Client: What is the target, and where does the binder sit on it?

Consultant: It is an insect protein containing the association domain of calcium/calmodulin-dependent protein kinase II. A 65-residue helical minibinder lays its first and third helices against an aromatic-rich target helix and the neighbouring loops. All structures and outcomes here come from computation, with no measured affinities behind them.

Client: Here is the target: MSSSIISIPSTSQKYGGSFTGGSTPPLSPATFSPTTPKSATGFGSPSGSKTGLSLSAVLLQGAQARKQEVIKMTEQLIEAINMGDFEAYTKICDPHLTAFEPEALGNLVEGMDFHKFYFDNVVGKNCKAVNTTILNPNVHLLGDDAACIAYVRLTQYMDKQGVAHSSQCEETRVWHKRDNKWQNVHFHRSTNSPSYTFAPTAHK

And the starting binder: MNLSRRVMKQILAHLSMVLREHDDDPDVRAYLAEIERQIDGMTNAEVEAKLRIVLDLYNEWLAQQ

Computed backbone of the complex, before any changes:
């Protein structure tokens, strides 16, 4: 995470492998994994749809399933970015997506044009195989049809001199489910790197 | 380019800043400094013309990294 990349925004260097194996001390495993106690059944509660679970356990399972849906959608979005696949990106995002990105220098990005430019002219043209890891995702369910997910995103790549780099950004994404489809409606991306530090896909 | 003036200015400002931080050619640096100074007053045509040049410079710089 602490690499400086001031001299080399690489467009073609890719690394396989995880940067950390999933955690550093501040990046302990998140609570995003569904953790349903098997012993949540109890007397006086109606049986759930499975194995006699209590009502509380059934509701917890439903909430954990929705959290997993949001995590999956976030992973699919990151994969679209890594592959430079703008078509996939637009299918996952609301057409009126808003965002704060470091590249916009403090200005709110609205719509898809800003993102399309970077996919077409910067990331997609000069970026190939990048290893990206989502660390410590935490999902806040906001009723039945909205969620906020927060995580650290680590990107690993190799510059033209064969030197390995990693970069970090922090992301918060707001998801809304309409017509049984999750769409990303807003995100905020921040980075501790200087403005001259560019991972190949860090622009998204 | 099929982009609004606002979007083109956002991108132009970003790419110019990156190049100024990494390109040691004094002519390029002077060109980029002039863009930064004038960007708020540029017409749509001026922004588009500058963005095309700066994008080419940026991609050439990336290819050398």
């Amino acid at each position: 995470m602490s690499s400086s990349i001031i001299s080399i925004p690489s467009t073609s260097q890719k690394y396989g492998g995880s940067f950390t194996g999933g955690s550093t001390p501040p990046l302990s495993p998140a609570t995003f994994s569904p953790t349903t106690p098997k012993s949540a059944t109890g007397f006086g509660s109606p049986s759930g749809s499975k194995t006699g679970l209590s009502l509380s356990a059934v509701l917890l399972q439903g909430a954990q399933a929705r959290k997993q849906e949001v995590i999956k959608m976030t992973e699919q979005l990151i994969e679209a970015i890594n592959m430079g696949d703008f078509e996939a990106y637009t299918k996952i995002c609301d057409p009126h997506l808003t965002a704060f990105e470091p590249e916009a220098l403090g200005n709110l990005v609205e719509g898809m044009d800003f993102h399309k430019f970077y996919f077409d002219n910067v990331v997609g043209k000069n970026c190939k195989a990048v290893n990206t890891t989502i660390l410590n995702p935490n999902v806040h369910l906001l009723g039945d049809d909205a969620a906020c997910i927060a995580y650290v995103r680590l990107t690993q790549y190799m510059d033209k001199q064969g030197v390995a780099h990693s970069s970090q950004c922090e992301e918060t994404r707001v998801w809304h489910k309409r017509d049984n489809k999750w769409q990303n409606v807003h995100f905020h991306r921040s980075t501790n790197s200087p403005s001259y530090t560019f991972a190949p896909t860090a622009h998204k | 380019m099929n982009l609004s003036r606002r979007v083109m200015k956002q991108i132009l400002a970003h790419l110019s800043m990156v190049l100024r931080e990494h390109d040691d050619d004094p002519d390029v640096r002077a060109y980029l400094a002039e863009i930064e100074r004038q960007i708020d007053g540029m017409t749509n045509a001026e922004v588009e013309a500058k963005l095309r040049i700066v994008l080419d410079l940026y991609n050439e710089w990336l290819a050398q990294q």

Does His14→Ile make this a better binder?

Consultant: No, it is predicted to be a worse one. His14, on the binder's first helix, lies against target Glu103, Tyr118 and Phe198 and hydrogen-bonds to Tyr118. Isoleucine cannot make that bond, which may be the cause, but the variant has no reliable modelled placement to inspect. The starting design remains the current lead.

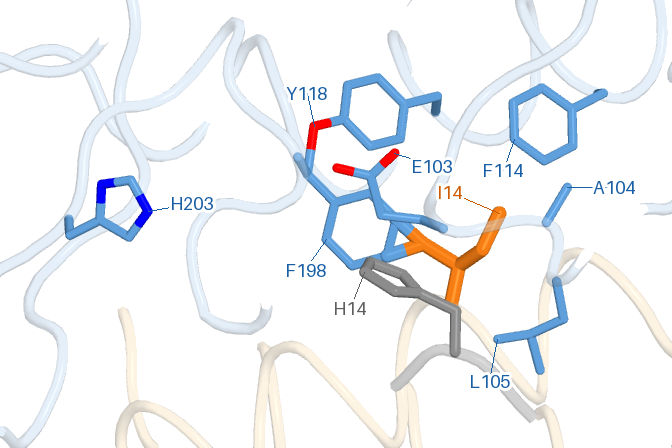
His14→Ile near target Glu103, Tyr118 and Phe198, with the old side chain gray, the new one orange and target residues blue. Here and below, any dashes link polar atoms that lie close in one sampled model; the discussion ignores those that don't recur across predictions.

Client: Is binding preserved in the Asn2→Tyr variant?

Consultant: Yes, predicted binding is essentially preserved. Asn2, in the binder's opening loop, only grazes target Asp113, and tyrosine finds no lasting partner. The binder shifts and picks up contacts elsewhere without benefit, so the current lead stays.

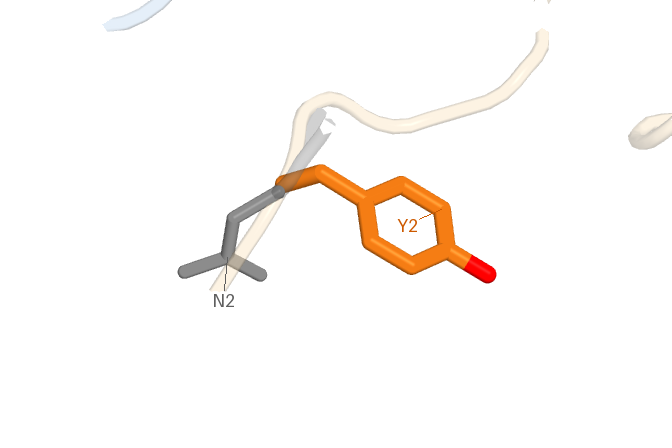
Asn2→Tyr, with no target residue near enough to show.

Client: So if I introduce Gln10→Ile, does binding go down?

Consultant: No, predicted binding goes up sharply. Gln10, on the first helix, touches target Phe114, while isoleucine also reaches Ala104 and Asn107. A branched, nonpolar side chain probably fits this partly greasy patch better than an amide. Binder Tyr58 also gains a hydrogen bond to target His203. This becomes the current lead.

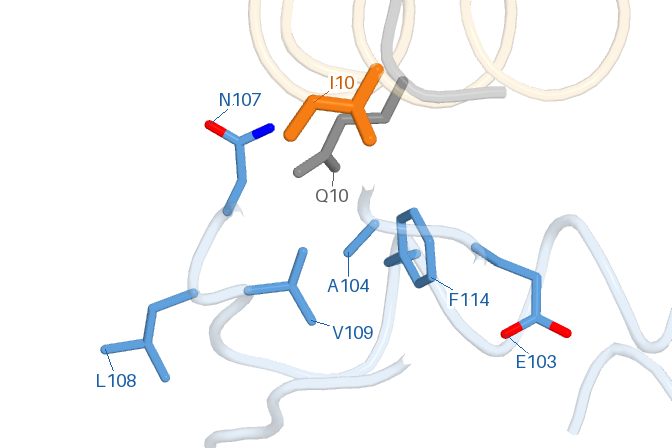
Gln10→Ile beside target Ala104, Asn107 and Phe114.

Client: Tell me if His14→Lys compromises binding.

Consultant: Yes, modelled binding is badly compromised. Lysine still meets target Glu103 and Leu105 but loses both the packing and the hydrogen bond with Tyr118, and binder Ile10 leaves target Phe114. Together with the isoleucine result at 14, this suggests that histidine's compact, polar ring matters. The current lead keeps it.

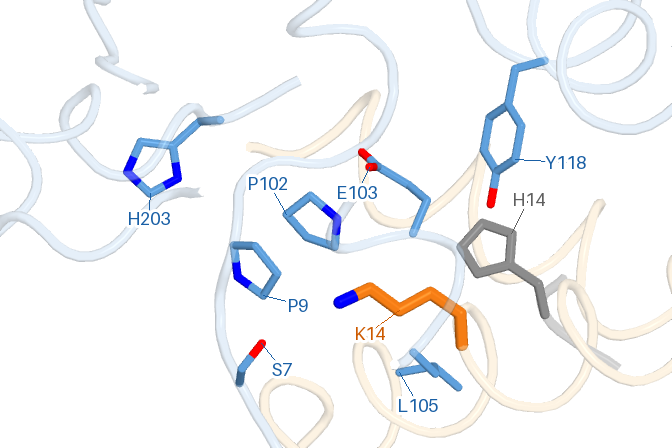
His14→Lys among target Glu103, Leu105 and Tyr118.

Client: Does Met1→Asn + Ala13→Phe improve the binder?

Consultant: No, it is predicted to be far worse, and the pair is dropped. At the binder's tip, asparagine loses methionine's faint touch on target Phe117. On the first helix, phenylalanine presses against target Leu105, which alanine only brushed, and the binder shifts. Crowding is plausible, but neither mutation can be blamed separately.

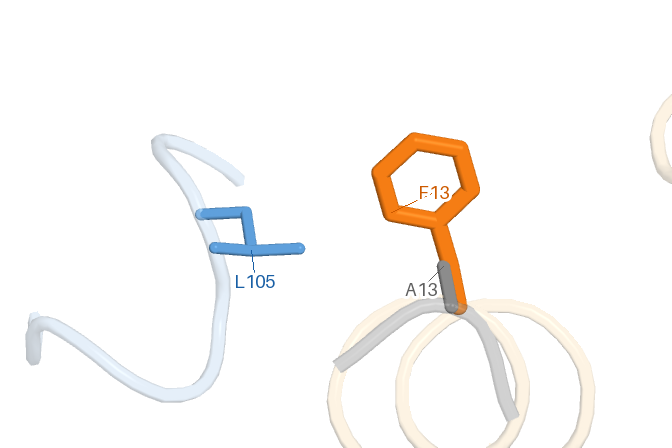
Ala13→Phe next to target Leu105.

Client: Is binding preserved with Glu36→Leu?

Consultant: Yes, it is computed to be about the same. Position 36 is on the binder's second helix, where neither side chain steadily touches the target. The binder moves and its Tyr58 loses the bond to target His203, apparently at little cost. The current lead is unchanged.

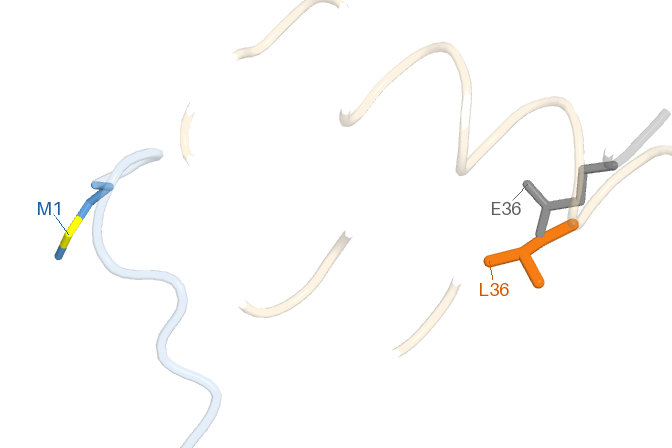
Glu36→Leu with the target's Met1.

Client: If I introduce Leu15→Trp, does binding go down?

Consultant: Yes, predicted binding drops steeply. Leu15, on the first helix, rests on target Phe117, and tryptophan adds Tyr118, Val122 and Phe198. However, the binder shifts, separating its Ile11 from target Tyr118 and its Leu55 from target Asn121. The large ring seems to gain contacts at its neighbours' expense, so leucine stays.

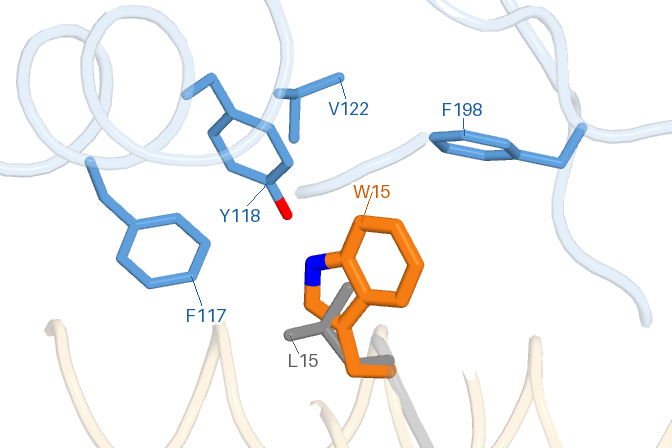
Leu15→Trp against target Phe117, Tyr118, Val122 and Phe198.

Client: Tell me if Asn2→Lys + Leu62→Met compromises binding.

Consultant: No, modelled binding is intact. Lysine skims target Asp113 just as asparagine did. On the binder's third helix, position 62 trades target Asn126 for Pro200. Both positions look peripheral, and neither mutation is carried forward.

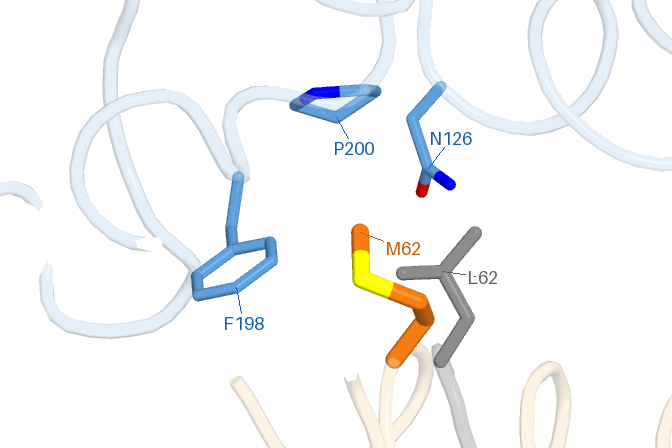
Leu62→Met near target Asn126, Phe198 and Pro200.

Client: Does Val18→Ala + Val47→Leu make a better binder?

Consultant: Yes, in the prediction it does. Val18, on the first helix, had no stable target contact, whereas alanine meets target Tyr196 as the binder resettles. Position 47, on the third helix, has no steady partner on the target before or after. Alanine may allow a closer approach, or leucine may alter the binder's own packing; this round cannot separate them. Both join the current lead.

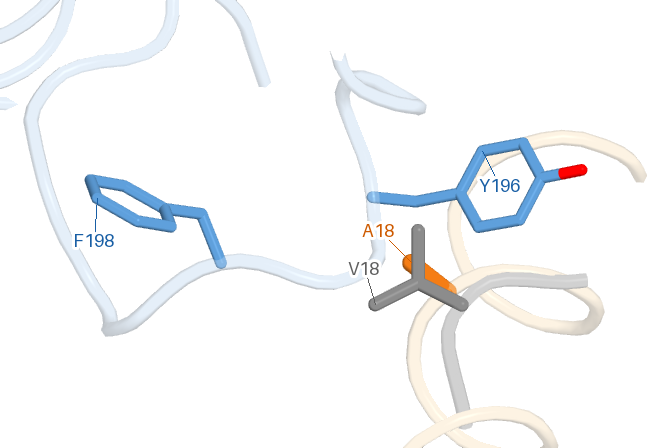
Val18→Ala beside target Tyr196 and Phe198.

Client: Is binding preserved in the Ile10→His variant?

Consultant: No, predicted binding is greatly reduced. Histidine keeps target Asn107 but gives up Ala104 and Phe114, presumably because a polar ring suits that nonpolar surface poorly. New hydrogen bonds from binder Glu21 to target Ser195 and Tyr196 do not compensate. Ile10 stays.

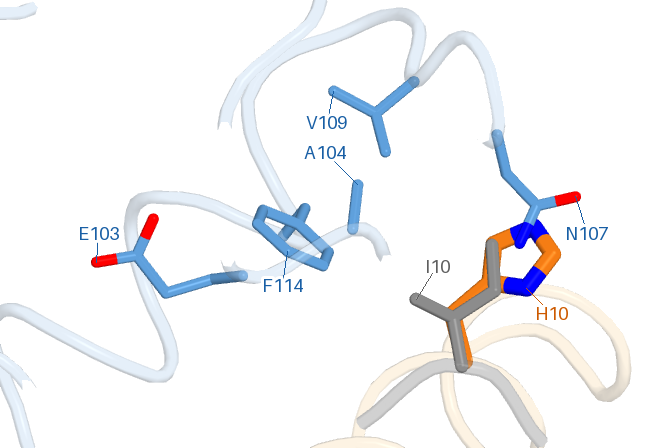
Ile10→His facing target Ala104, Asn107 and Phe114.

Client: So with Leu62→Phe, does binding go down?

Consultant: No, it is expected to hold steady. The binder shifts, and position 62 leaves target Asn126 for target Ile8. As with methionine, changing partners here seems to matter little, and the current lead stands.

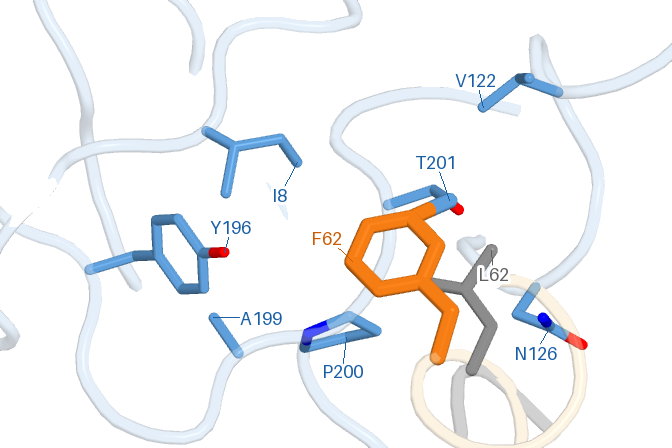
Leu62→Phe near target Ile8, Asn126 and Pro200.

Client: Tell me if Glu21→Leu compromises binding.

Consultant: No, computed binding is about the same. Glu21, late in the first helix, leans on target Tyr196, while leucine touches target Ile6 instead. The charge appears dispensable, but removing it brings no advantage, so the mutation is not kept.

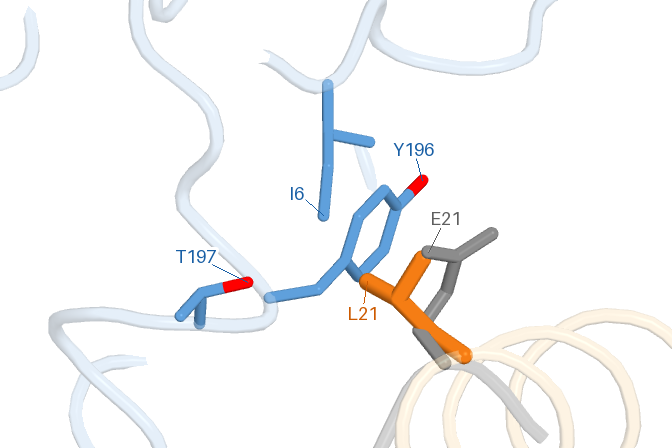
Glu21→Leu with target Ile6, Tyr196 and Thr197.

Client: Does Trp61→Glu make this a better binder?

Consultant: No, it is predicted to be no different. Trp61, on the third helix, lies against target Pro200, and glutamate meets Phe198 instead. Tolerance of such a drastic chemical change suggests that the ring contributes little. The current lead carries on.

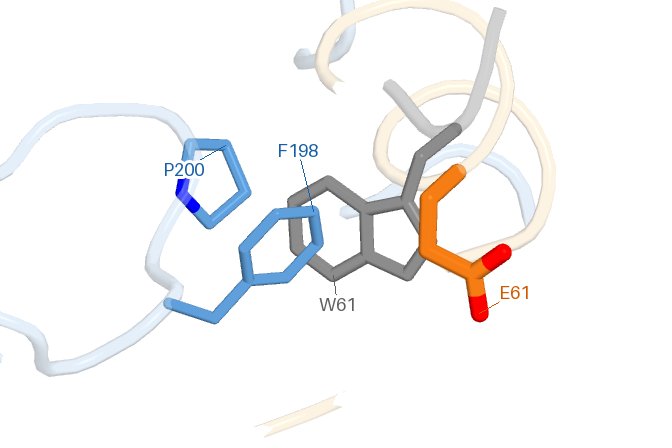
Trp61→Glu beside target Phe198 and Pro200.

Client: Is binding preserved with Glu21→Ile?

Consultant: Yes, essentially preserved in the model. Isoleucine only brushes target Tyr196, where glutamate sat more firmly. The binder shifts, and its Gln65 swaps a backbone hydrogen bond from target Gln161 to Lys160. Position 21 again looks permissive, and glutamate remains.

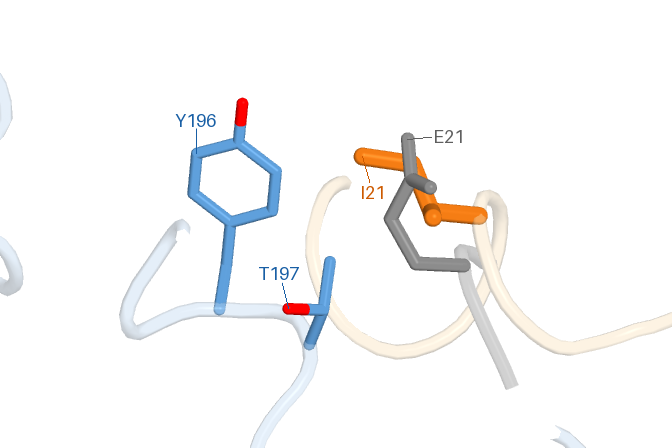
Glu21→Ile near target Tyr196 and Thr197.

Client: So if I introduce Val7→Tyr, does binding go down?

Consultant: No, predicted binding goes up. Val7, on the first helix, reaches only target Phe114. Tyrosine spans Val109, Asp113 and Phe114 and hydrogen-bonds to the backbone of target Glu110. Its ring probably covers surface that valine left open, with the hydroxyl anchoring it. Binder His14 also gains a bond to the backbone of target Tyr196. This is now the current lead.

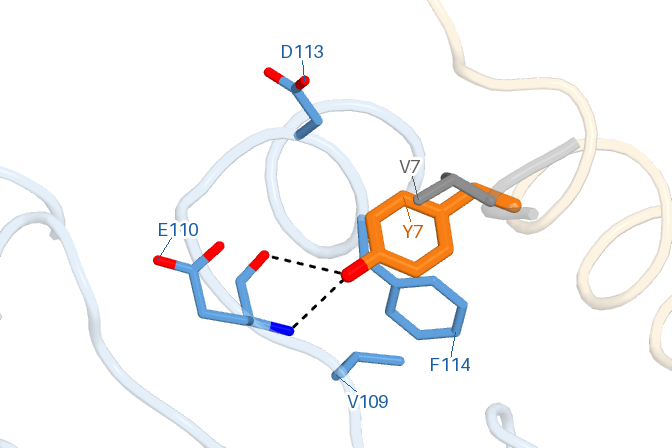
Val7→Tyr against target Val109, Glu110, Asp113 and Phe114.

Client: Tell me if Ile10→Glu compromises binding.

Consultant: Yes, severely, according to the prediction. Glutamate hydrogen-bonds to target Asn107 but abandons Ala104 and Phe114. The binder shifts, taking its Met17 and Ala18 off target Tyr196. Like glutamine and histidine, glutamate seems too polar for this spot, so the current lead keeps isoleucine.

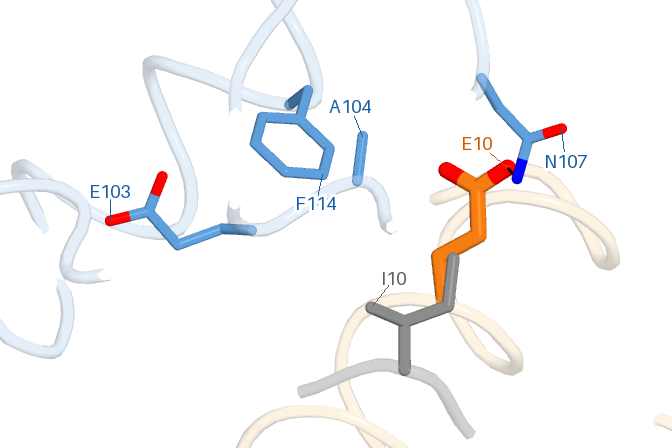
Ile10→Glu among target Glu103, Ala104, Asn107 and Phe114.

Client: Does Arg6→Leu + Leu55→Tyr improve the binder?

Consultant: No, it is modelled as far worse. Arg6, on the first helix, hydrogen-bonds to the backbone of target Leu108, whereas leucine holds on to nothing there. On the third helix, Leu55 touches target Phe117 and Asn121; tyrosine bonds to Asn121 but loses Phe117. Either loss could be responsible, and neither mutation is kept.

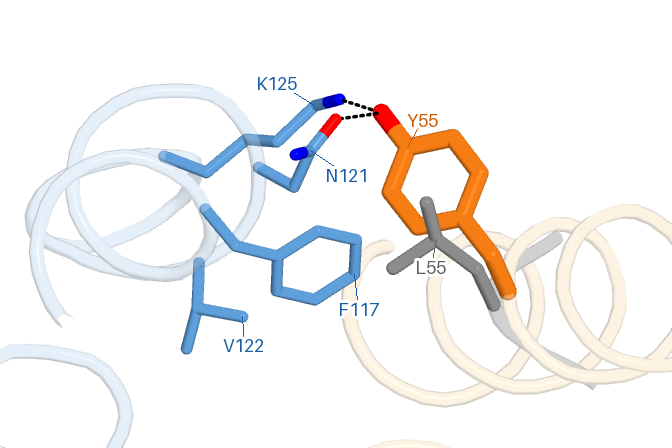
Leu55→Tyr beside target Phe117 and Asn121.

Client: Is binding preserved in the Tyr7→Arg variant?

Consultant: No, predicted binding is much reduced. Arginine keeps tyrosine's partners and even adds a salt bridge to target Asp113, so its own contacts do not explain the result. Losses elsewhere might: binder Arg6 loses its bond to target Leu108, and binder His14 and Met17 let go of target Tyr196. Tyr7 stays.

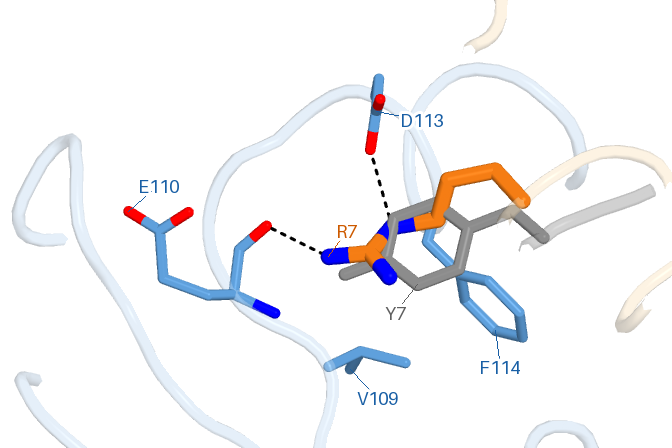
Tyr7→Arg with target Val109, Glu110, Asp113 and Phe114.

Client: Which design ranks best overall?

Consultant: The one carrying Val7→Tyr + Gln10→Ile + Val18→Ala + Val47→Leu. It is predicted to bind far better than the start, with a confidently modelled interface.

Its sequence is: MNLSRRYMKIILAHLSMALREHDDDPDVRAYLAEIERQIDGMTNAELEAKLRIVLDLYNEWLAQQ

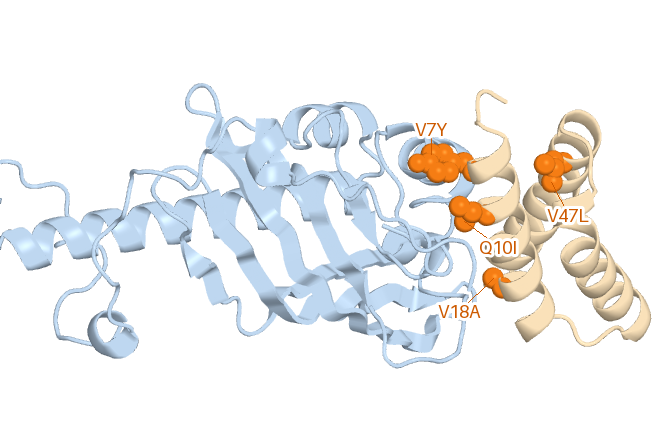
The whole complex, with the target pale blue, the binder pale orange and side chains that differ from the start as orange spheres.

Client: What does this target want from a binder?

Consultant: The predictions favor a first helix fitted closely to target Phe114, Phe117 and Tyr118. On the binder, that means tyrosine at 7 for packing and a backbone hydrogen bond, branched nonpolar isoleucine at 10, histidine at 14 to bond with target Tyr118, and moderately sized leucine at 15. Binder Ile11, Leu51 and Leu55 complete the nonpolar cover over target Phe117. Ala18 with Leu47 is favored, as is keeping Arg6 with Leu55 and Met1 with Ala13, though that evidence comes only from paired mutations.

Binder positions 2, 21, 36, 61 and 62 tolerate the substitutions tried, without gain. The predictions argue against polar residues at 10, isoleucine or lysine at 14, tryptophan at 15 and arginine at 7. They also favor judging the interface as a whole, since an extra contact or salt bridge can come with costlier losses elsewhere.